The target is a MmcQ/YjbR family DNA-binding protein from Bacillota.

Target sequence: MTFQETISAYIQERYQITPDFPFKKHPDYLVFRHPRNAKWFALIMPLDAQLLGATENKQLTILTVKLAPELIALLKNQPGYFPAYHMNKEHWLSLSEEIPLSQVFSFIDESYQRSY

Starting nanobody, numbered sequentially along the chain: QVQLVESGGGLVQAGGTLKLSCAASGSNGDFDLMAWYRQAPGKQRELVASILRSGRTYYADSVKGRFTISKDNAENTLYLRMNSLKPEDTAVYYCKAEGAYLEGQIEYWGQGTQVTVSS

Computed backbone of the complex, before any changes:
């Protein structure tokens, strides 16, 4: 399964939430909304790695989640993490599929709770 | 500049029906999501129902089966048909429209319309 499929399956199993595709110019970008208030808590964006500062023209799928600012400060410079792509960089963090799934799922759960 | 104007609120007896309208102006009407929220005295504002550009809808459990959200894209107007109203439905009802940008959600809110359900 792809990174996107794995995340979508986790969110579906745990929260019974299906993704939305709100971006007309990026129909493959998707968001997950908290059902209580419709706030986004997870975004998945397949993008060119050059948009994140890589020199190679390579496709990369990132997950962007809402986390505590102090956790973001610790993680943002570590391998596989990136300052949030477009979203507010103090409250959001982007990560790639090289991050262990157990951590990915933990961050999704934290983002869901912070969006409550 | 986007403006949302709600109408159709009022006083109704329990078991009654109301239809709320929200006219959106100052845009081309291309919102990702439109929604109804409500706020009862002393409570937090809560999502009642939403409709996506795709037409997919969501309803809070407390209104599921009684309320119907719909949108007229030609008129750029959001509706909420409320059947089998209960005193617990008494609240100010707010229309929200939402634009989706890579930088986040941009929300537009109406000023609200009062719905009062008497027993």
């Amino acid at each position: 399964m792809t990174f996107q499929e794995t995340i979508s399956a986790y969110i579906q199993e745990r929260y019974q939430i299906t993704p939305d595709f709100p971006f007309k110019k990026h129909p493959d970008y998707l968001v997950f909304r908290h059902p209580r208030n419709a706030k986004w808590f997870a975004l998945i964006m397949p993008l060119d790695a050059q948009l994140l500062g890589a020199t190679e023209n390579k496709q990369l799928t990132i997950l962007t989640v809402k986390l505590a600012p102090e956790l973001i400060a610790l993680l943002k410079n570590q391998p596989g993490y990136f300052p949030a792509y477009h979203m507010n960089k103090e409250h959001w963090l982007s990560l790639s599929e090289e991050i262990p799934l157990s951590q990915v799922f933990s961050f999704i759960d934290e983002s869901y709770q912070r969006s409550y | 500049q986007v403006q949302l104007v709600e109408s159709g609120g009022g006083l109704v007896q329990a078991g009654g029906t109301l239809k709320l309208s929200c006219a959106a102006s100052g845009s081309n009407g291309d919102f990702d999501l439109m929604a109804w929220y409500r706020q009862a005295p002393g409570k937090q504002r809560e999502l009642v129902a939403s409709i996506l550009r795709s037409g997919r809808t969501y309803y809070a459990d407390s209104v599921k089966g009684r309320f119907t959200i719909s949108k007229d894209n030609a008129e750029n107007t959001l509706y909420l048909r409320m059947n089998s109203l209960k005193p617990e439905d008494t609240a100010v009802y707010y229309c929200k429209a939402e634009g989706a940008y890579l930088e986040g959600q941009i929300e537009y809110w109406g000023q609200g319309t009062q719905v009062t359900v008497s027993s």

All structures here are models, and every effect on binding is calculated rather than measured.

## Design 1: Q105R

Gln105, in the binder's CDR3, hydrogen-bonds to the backbone of target Ala38 and Trp40 and rests against Lys39 and Trp40. With arginine there, predicted affinity falls sharply. No reliable binding mode emerges, but a longer, positive side chain may be unwelcome beside target Lys39.

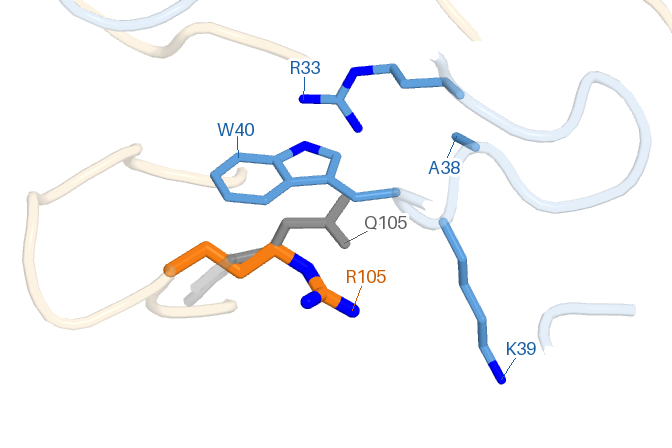
Q105R near target Ala38, Lys39 and Trp40, with the old side chain gray, the new one orange and target residues blue. Each close-up shows one of several predicted models, with close polar atoms joined by dashes; the text follows the consensus of the predictions, so the two can differ.

## Design 2: G104D

Gly104 in CDR3 only grazes target Trp40 and Met87. Aspartate is predicted to be highly deleterious. The complex cannot be modelled with confidence; perhaps the loop needs glycine's backbone freedom, or lacks room for a side chain.

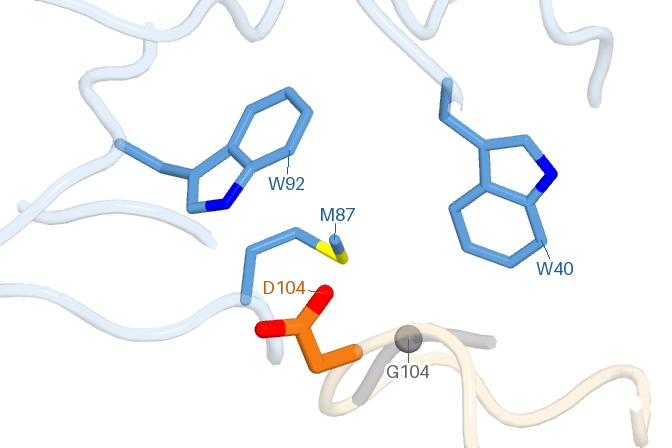
G104D with target Trp40, Met87 and Trp92.

## Design 3: Y58I and E107D

Tyr58 in CDR2 lies against target Pro35 and hydrogen-bonds to its backbone, while Glu107 in CDR3 forms a salt bridge with target Lys39. The double mutant ranks far lower. Its placement is uncertain. Isoleucine has no hydroxyl and aspartate has less reach than glutamate, but their effects cannot be separated.

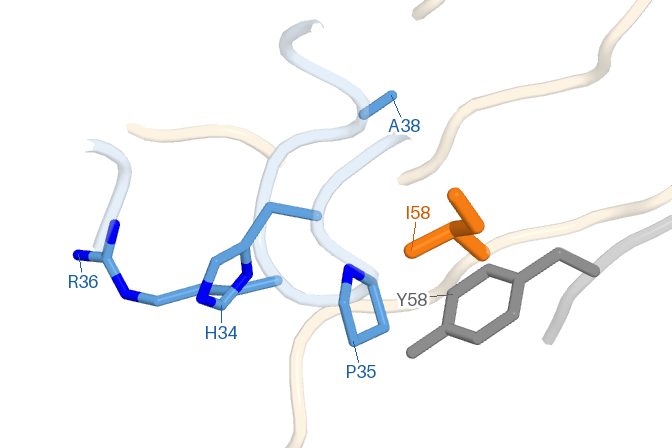
Y58I with target His34, Pro35, Arg36 and Ala38.

## Design 4: Q105P

Proline replaces Gln105, the CDR3 residue that bonds to the backbone of target Ala38 and Trp40. This design outperforms the parent in silico and becomes the new parent. Pro105 simply sits against target Trp40; the hydrogen bonds are gone, as is the salt bridge from binder Glu107 to target Lys39. Proline's compact ring may suit the tryptophan and stiffen the loop enough to outweigh those losses.

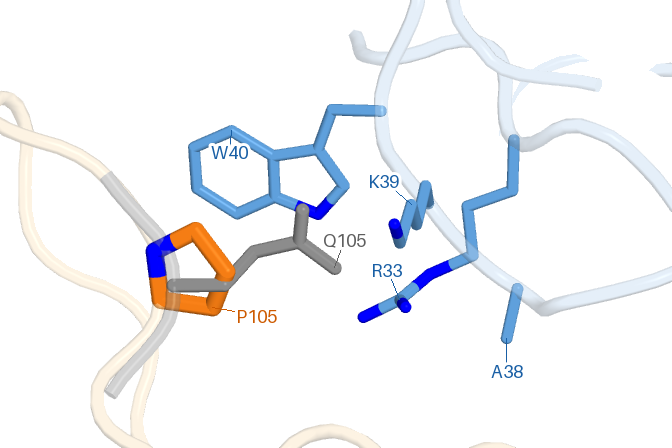
Q105P with target Ala38, Lys39 and Trp40.

## Design 5: E103H and P105K

In CDR3, Glu103 touches and hydrogen-bonds to target His86, and Pro105 meets target Trp40. Together, the mutations are predicted to be very harmful. No dependable structure results. Lysine recalls the long, positive arginine tried at 105, although histidine could also contribute.

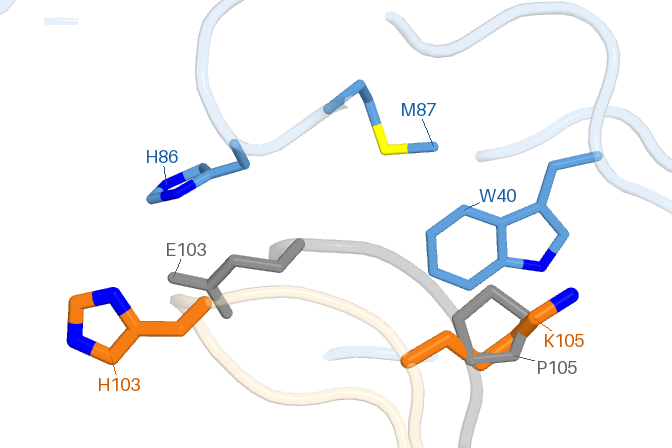
E103H and P105K with target Trp40, His86 and Met87.

## Design 6: E103Y

Here binder Glu103, the partner of target His86, changes alone. Predicted affinity falls. Tyr103 only brushes target His86 and Met87, and a new contact between binder Asp30 and target Lys24 does not compensate. Losing the carboxylate's hydrogen bond is the likely cost.

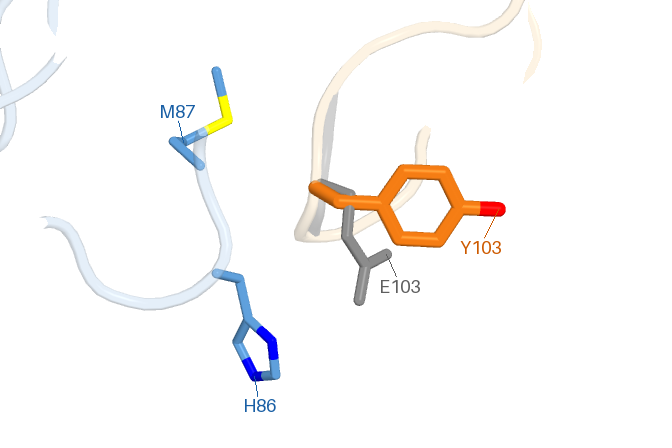
E103Y with target His86 and Met87.

## Design 7: G29A and Y101W

Gly29 in CDR1 has no lasting contact with the target, and Tyr101 in CDR3 skims target Phe23 and Trp40. The pair underperforms in silico. Neither new residue adds contact, and binder Arg56 loses its hydrogen bond to the backbone of target Pro19. Either mutation might shift the loops.

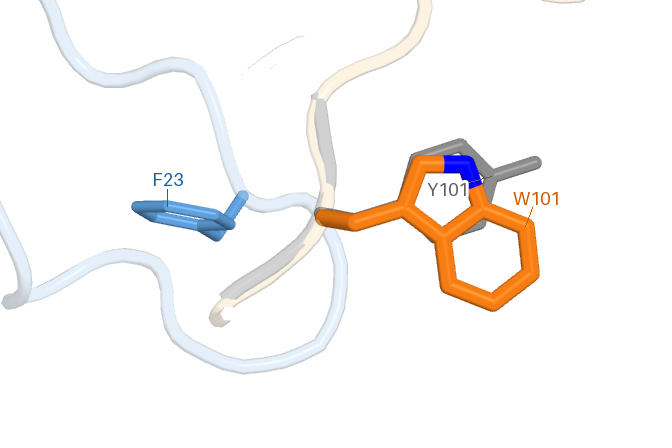
Y101W with target Phe23.

## Design 8: Y101T

Binder Tyr101, at the fringe of target Phe23 and Trp40, now becomes threonine. The mutation is predicted to be beneficial and joins Q105P in the parent. Thr101 touches those residues just as lightly, while binder Asp30 gains contact with target Lys24. The local contacts do not explain the gain, though an aromatic ring appears unnecessary here.

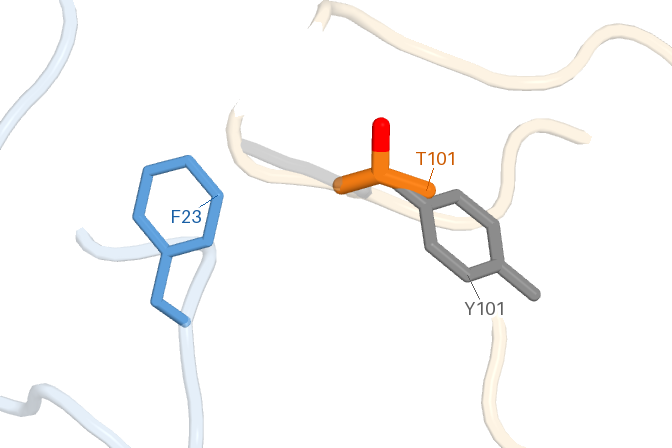
Y101T with target Phe23.

## Design 9: D32Y

Asp32 in CDR1 touches target Pro22 and forms a salt bridge with Arg33 on a target strand, but also lies near the like-charged target Asp20. Tyrosine ranks far lower. It contacts target Asp20, Phe21 and Pro22 and bonds to the Phe21 backbone, yet the salt bridge disappears. Binder Leu47, Leu52 and Arg56 also lose contacts with target Arg36, Asp20 and Thr18, respectively. The bulky ring probably pushes neighboring parts of the interface out of place.

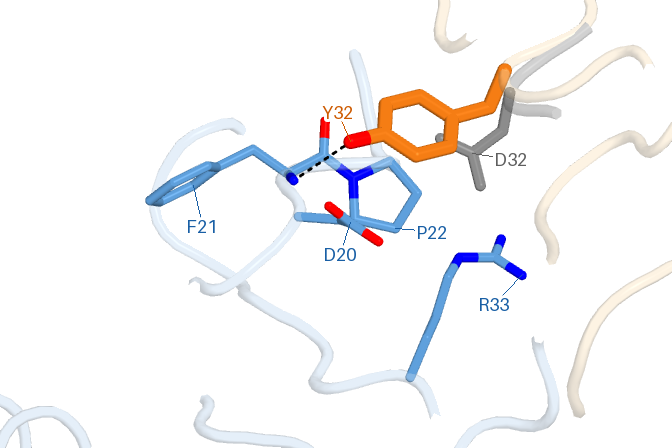
D32Y with target Asp20, Phe21, Pro22 and Arg33.

## Design 10: L102Y

Leu102 in CDR3 nestles among target Phe23, Tyr29 and His86. Tyrosine brings a steep fall in predicted affinity. It keeps those partners and adds a hydrogen bond to target His26, but binder Glu103 loses its bond to target His86. This aromatic cluster seems to fit leucine's shape closely, so a new bond comes at a neighbor's expense.

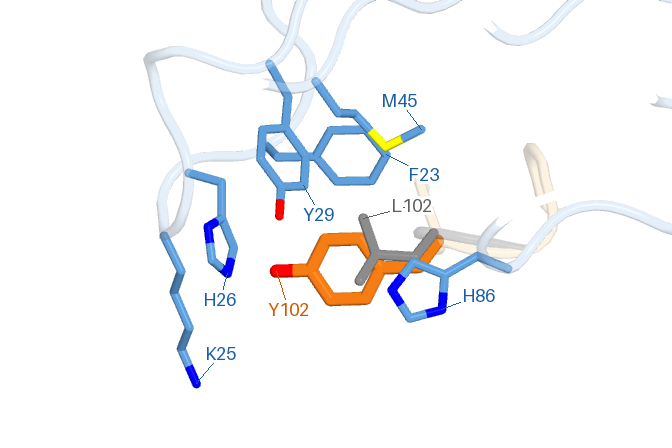
L102Y with target Phe23, His26, Tyr29 and His86.

## Design 11: G104F

Phenylalanine replaces binder Gly104, which lightly touches target Trp40 and Met87. The design underperforms badly in silico. Its position on the target is unresolved. Since charged and hydrophobic replacements both fare poorly, space or backbone geometry probably matters more than polarity here.

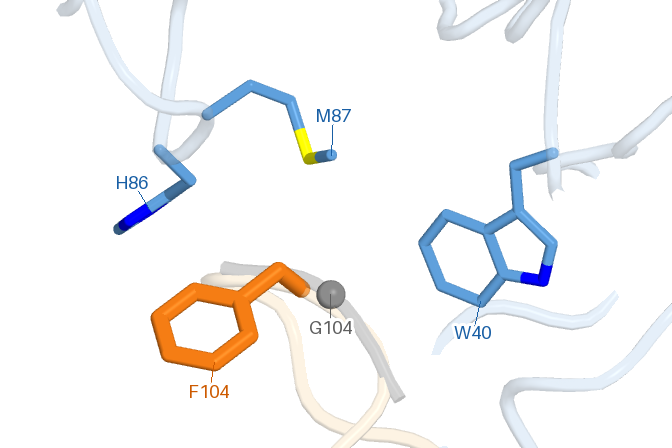
G104F with target Trp40, His86 and Met87.

## Design 12: T101F and L102M

In CDR3, Thr101 borders target Phe23 and Trp40, and Leu102 sits among target Phe23, Tyr29 and His86. The combination is predicted to be strongly deleterious. Phe101 remains peripheral, and Met102 additionally reaches target Tyr85, but binder Glu103 no longer lies snugly against target His86. Either the ring or the flexible methionine could unsettle the loop.

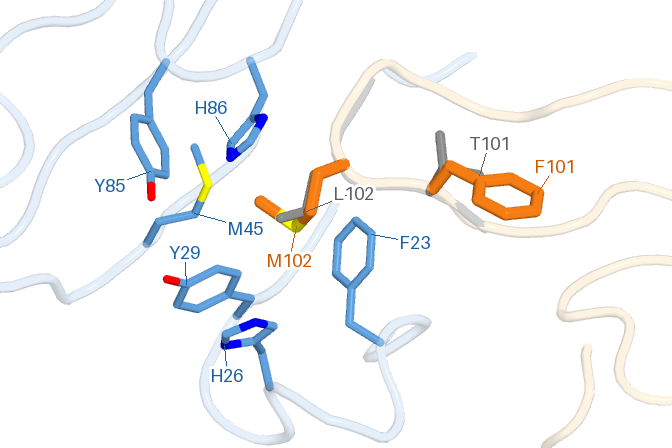
T101F and L102M with target Phe23, Tyr29, Tyr85 and His86.

## Design 13: P105L

Leucine takes the place of binder Pro105, against target Trp40. This design ranks far below the parent. It yields no trustworthy complex. Hydrophobicity alone is apparently insufficient: leucine offers neither proline's backbone restraint nor glutamine's side-chain hydrogen bonds.

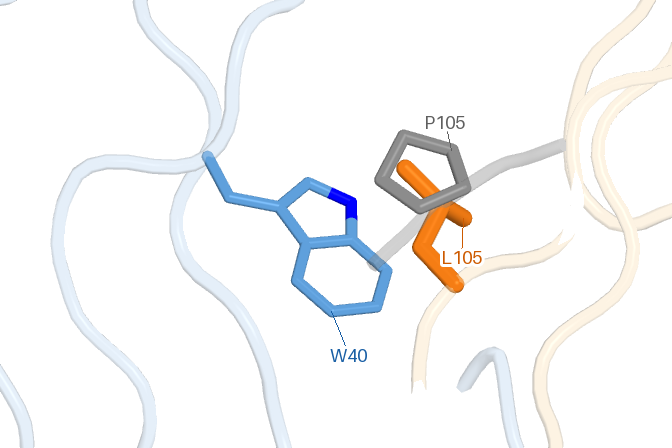
P105L with target Trp40.

## Design 14: A100T and T101A

Ala100 in CDR3 tucks against target Pro22, Phe23 and Trp40, with binder Thr101 at the edge of that patch. Swapping them lowers predicted affinity greatly. Both positions keep their partners, and binder Tyr58 gains contact with target Arg36. However, binder Glu103 loses its hold on target His86, and binder Arg53 parts from target Lys24. A branched residue at 100 may wedge the surfaces apart, though T101A could share responsibility.

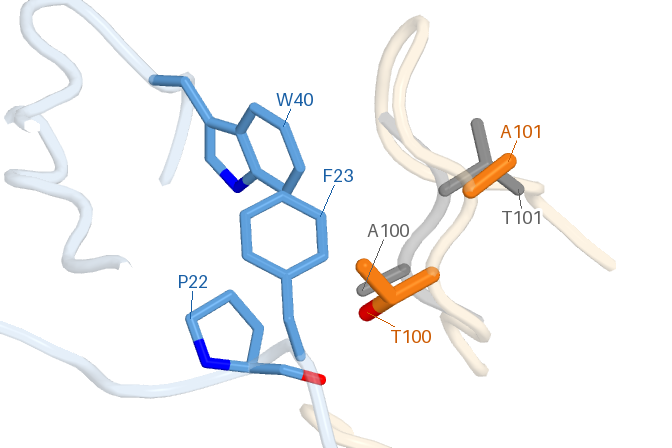
A100T and T101A with target Pro22, Phe23 and Trp40.

## Design 15: L33R

The binder's Leu33, in CDR1, leans on the target's Arg33. The mutation is predicted to be severely harmful. The new arginine reaches target Ala38 but brings two positive charges together. Framework residues Tyr37 and Leu47 lose their links to target Asn37 and Arg36, and binder Arg56 loses its bond to the target Thr18 backbone. Repulsion and added length plausibly explain this widespread disruption.

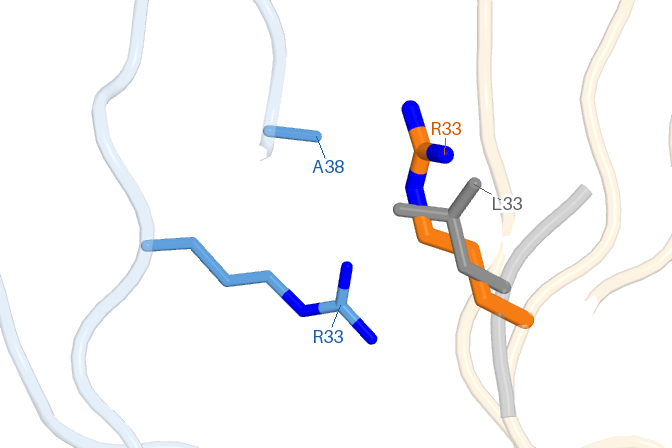
L33R with target Arg33 and Ala38.

## Design 16: D32S and G99L

Binder Asp32 touches target Pro22 and lies between an attractive charge, target Arg33, and a repulsive one, target Asp20. Gly99 in CDR3 makes no persistent target contact. Predicted affinity rises, and both mutations are kept. Ser32 retains the Pro22 contact while shedding both the salt bridge and the repulsion; Leu99 stays clear of the target. Serine may relieve the charge conflict without tyrosine's bulk, or leucine may steady CDR3, but neither is tested alone.

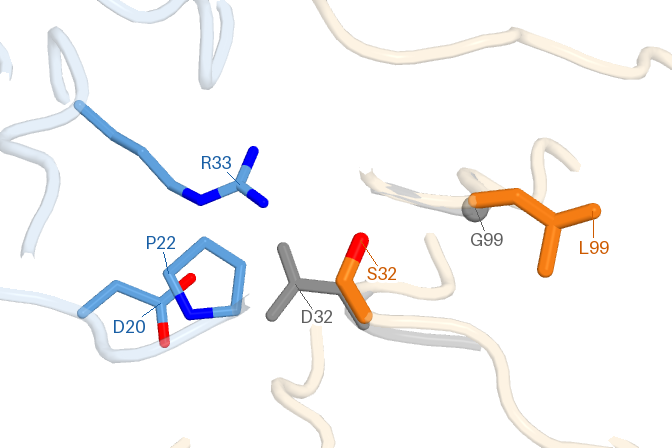
D32S and G99L with target Asp20, Pro22 and Arg33.

## What the predictions favor

The best design carries D32S, G99L, Y101T and Q105P. It ranks far above the starting nanobody, and its interface is modelled with confidence.

Final sequence: QVQLVESGGGLVQAGGTLKLSCAASGSNGDFSLMAWYRQAPGKQRELVASILRSGRTYYADSVKGRFTISKDNAENTLYLRMNSLKPEDTAVYYCKAELATLEGPIEYWGQGTQVTVSS

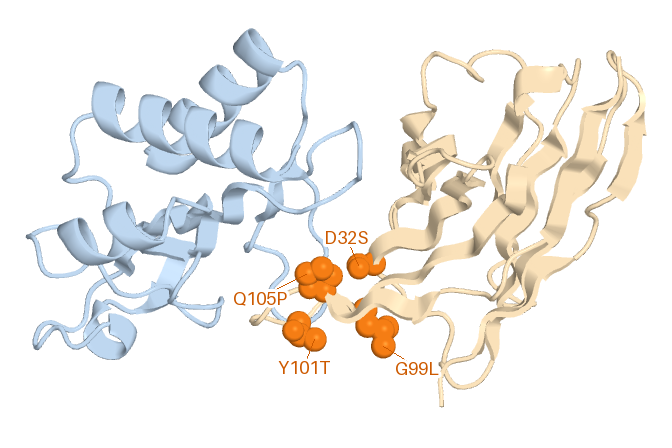
The whole final complex, with the target pale blue, the binder pale orange and side chains that differ from the start as orange spheres.

The predictions favor a closely fitted CDR3 against the target's ring-rich loops: small Ala100 at Pro22, Phe23 and Trp40, branched Leu102 among Phe23, Tyr29 and His86, and rigid Pro105 on Trp40. Binder Glu103 supplies a carboxylate to target His86. Between these, the binder does best with glycine at 104 and threonine at 101.

Around target Arg33, the favored binder places nonpolar Leu33 and Leu52, acidic Glu98 and, together with Leu99, a small neutral Ser32. Further contacts persist without being varied: binder Asp30 and Arg53 meet target Lys24, Arg56 bonds to target Thr18 and Pro19, and framework Tyr37 and Leu47 meet target Asn37. Binder Tyr58 remains against target Pro35.

The predictions disfavor tyrosine at binder positions 32, 102 and 103, arginine at 33, arginine or leucine at 105, and either side chain tried at 104. On this target, an added contact is worth little if it displaces the contacts around it.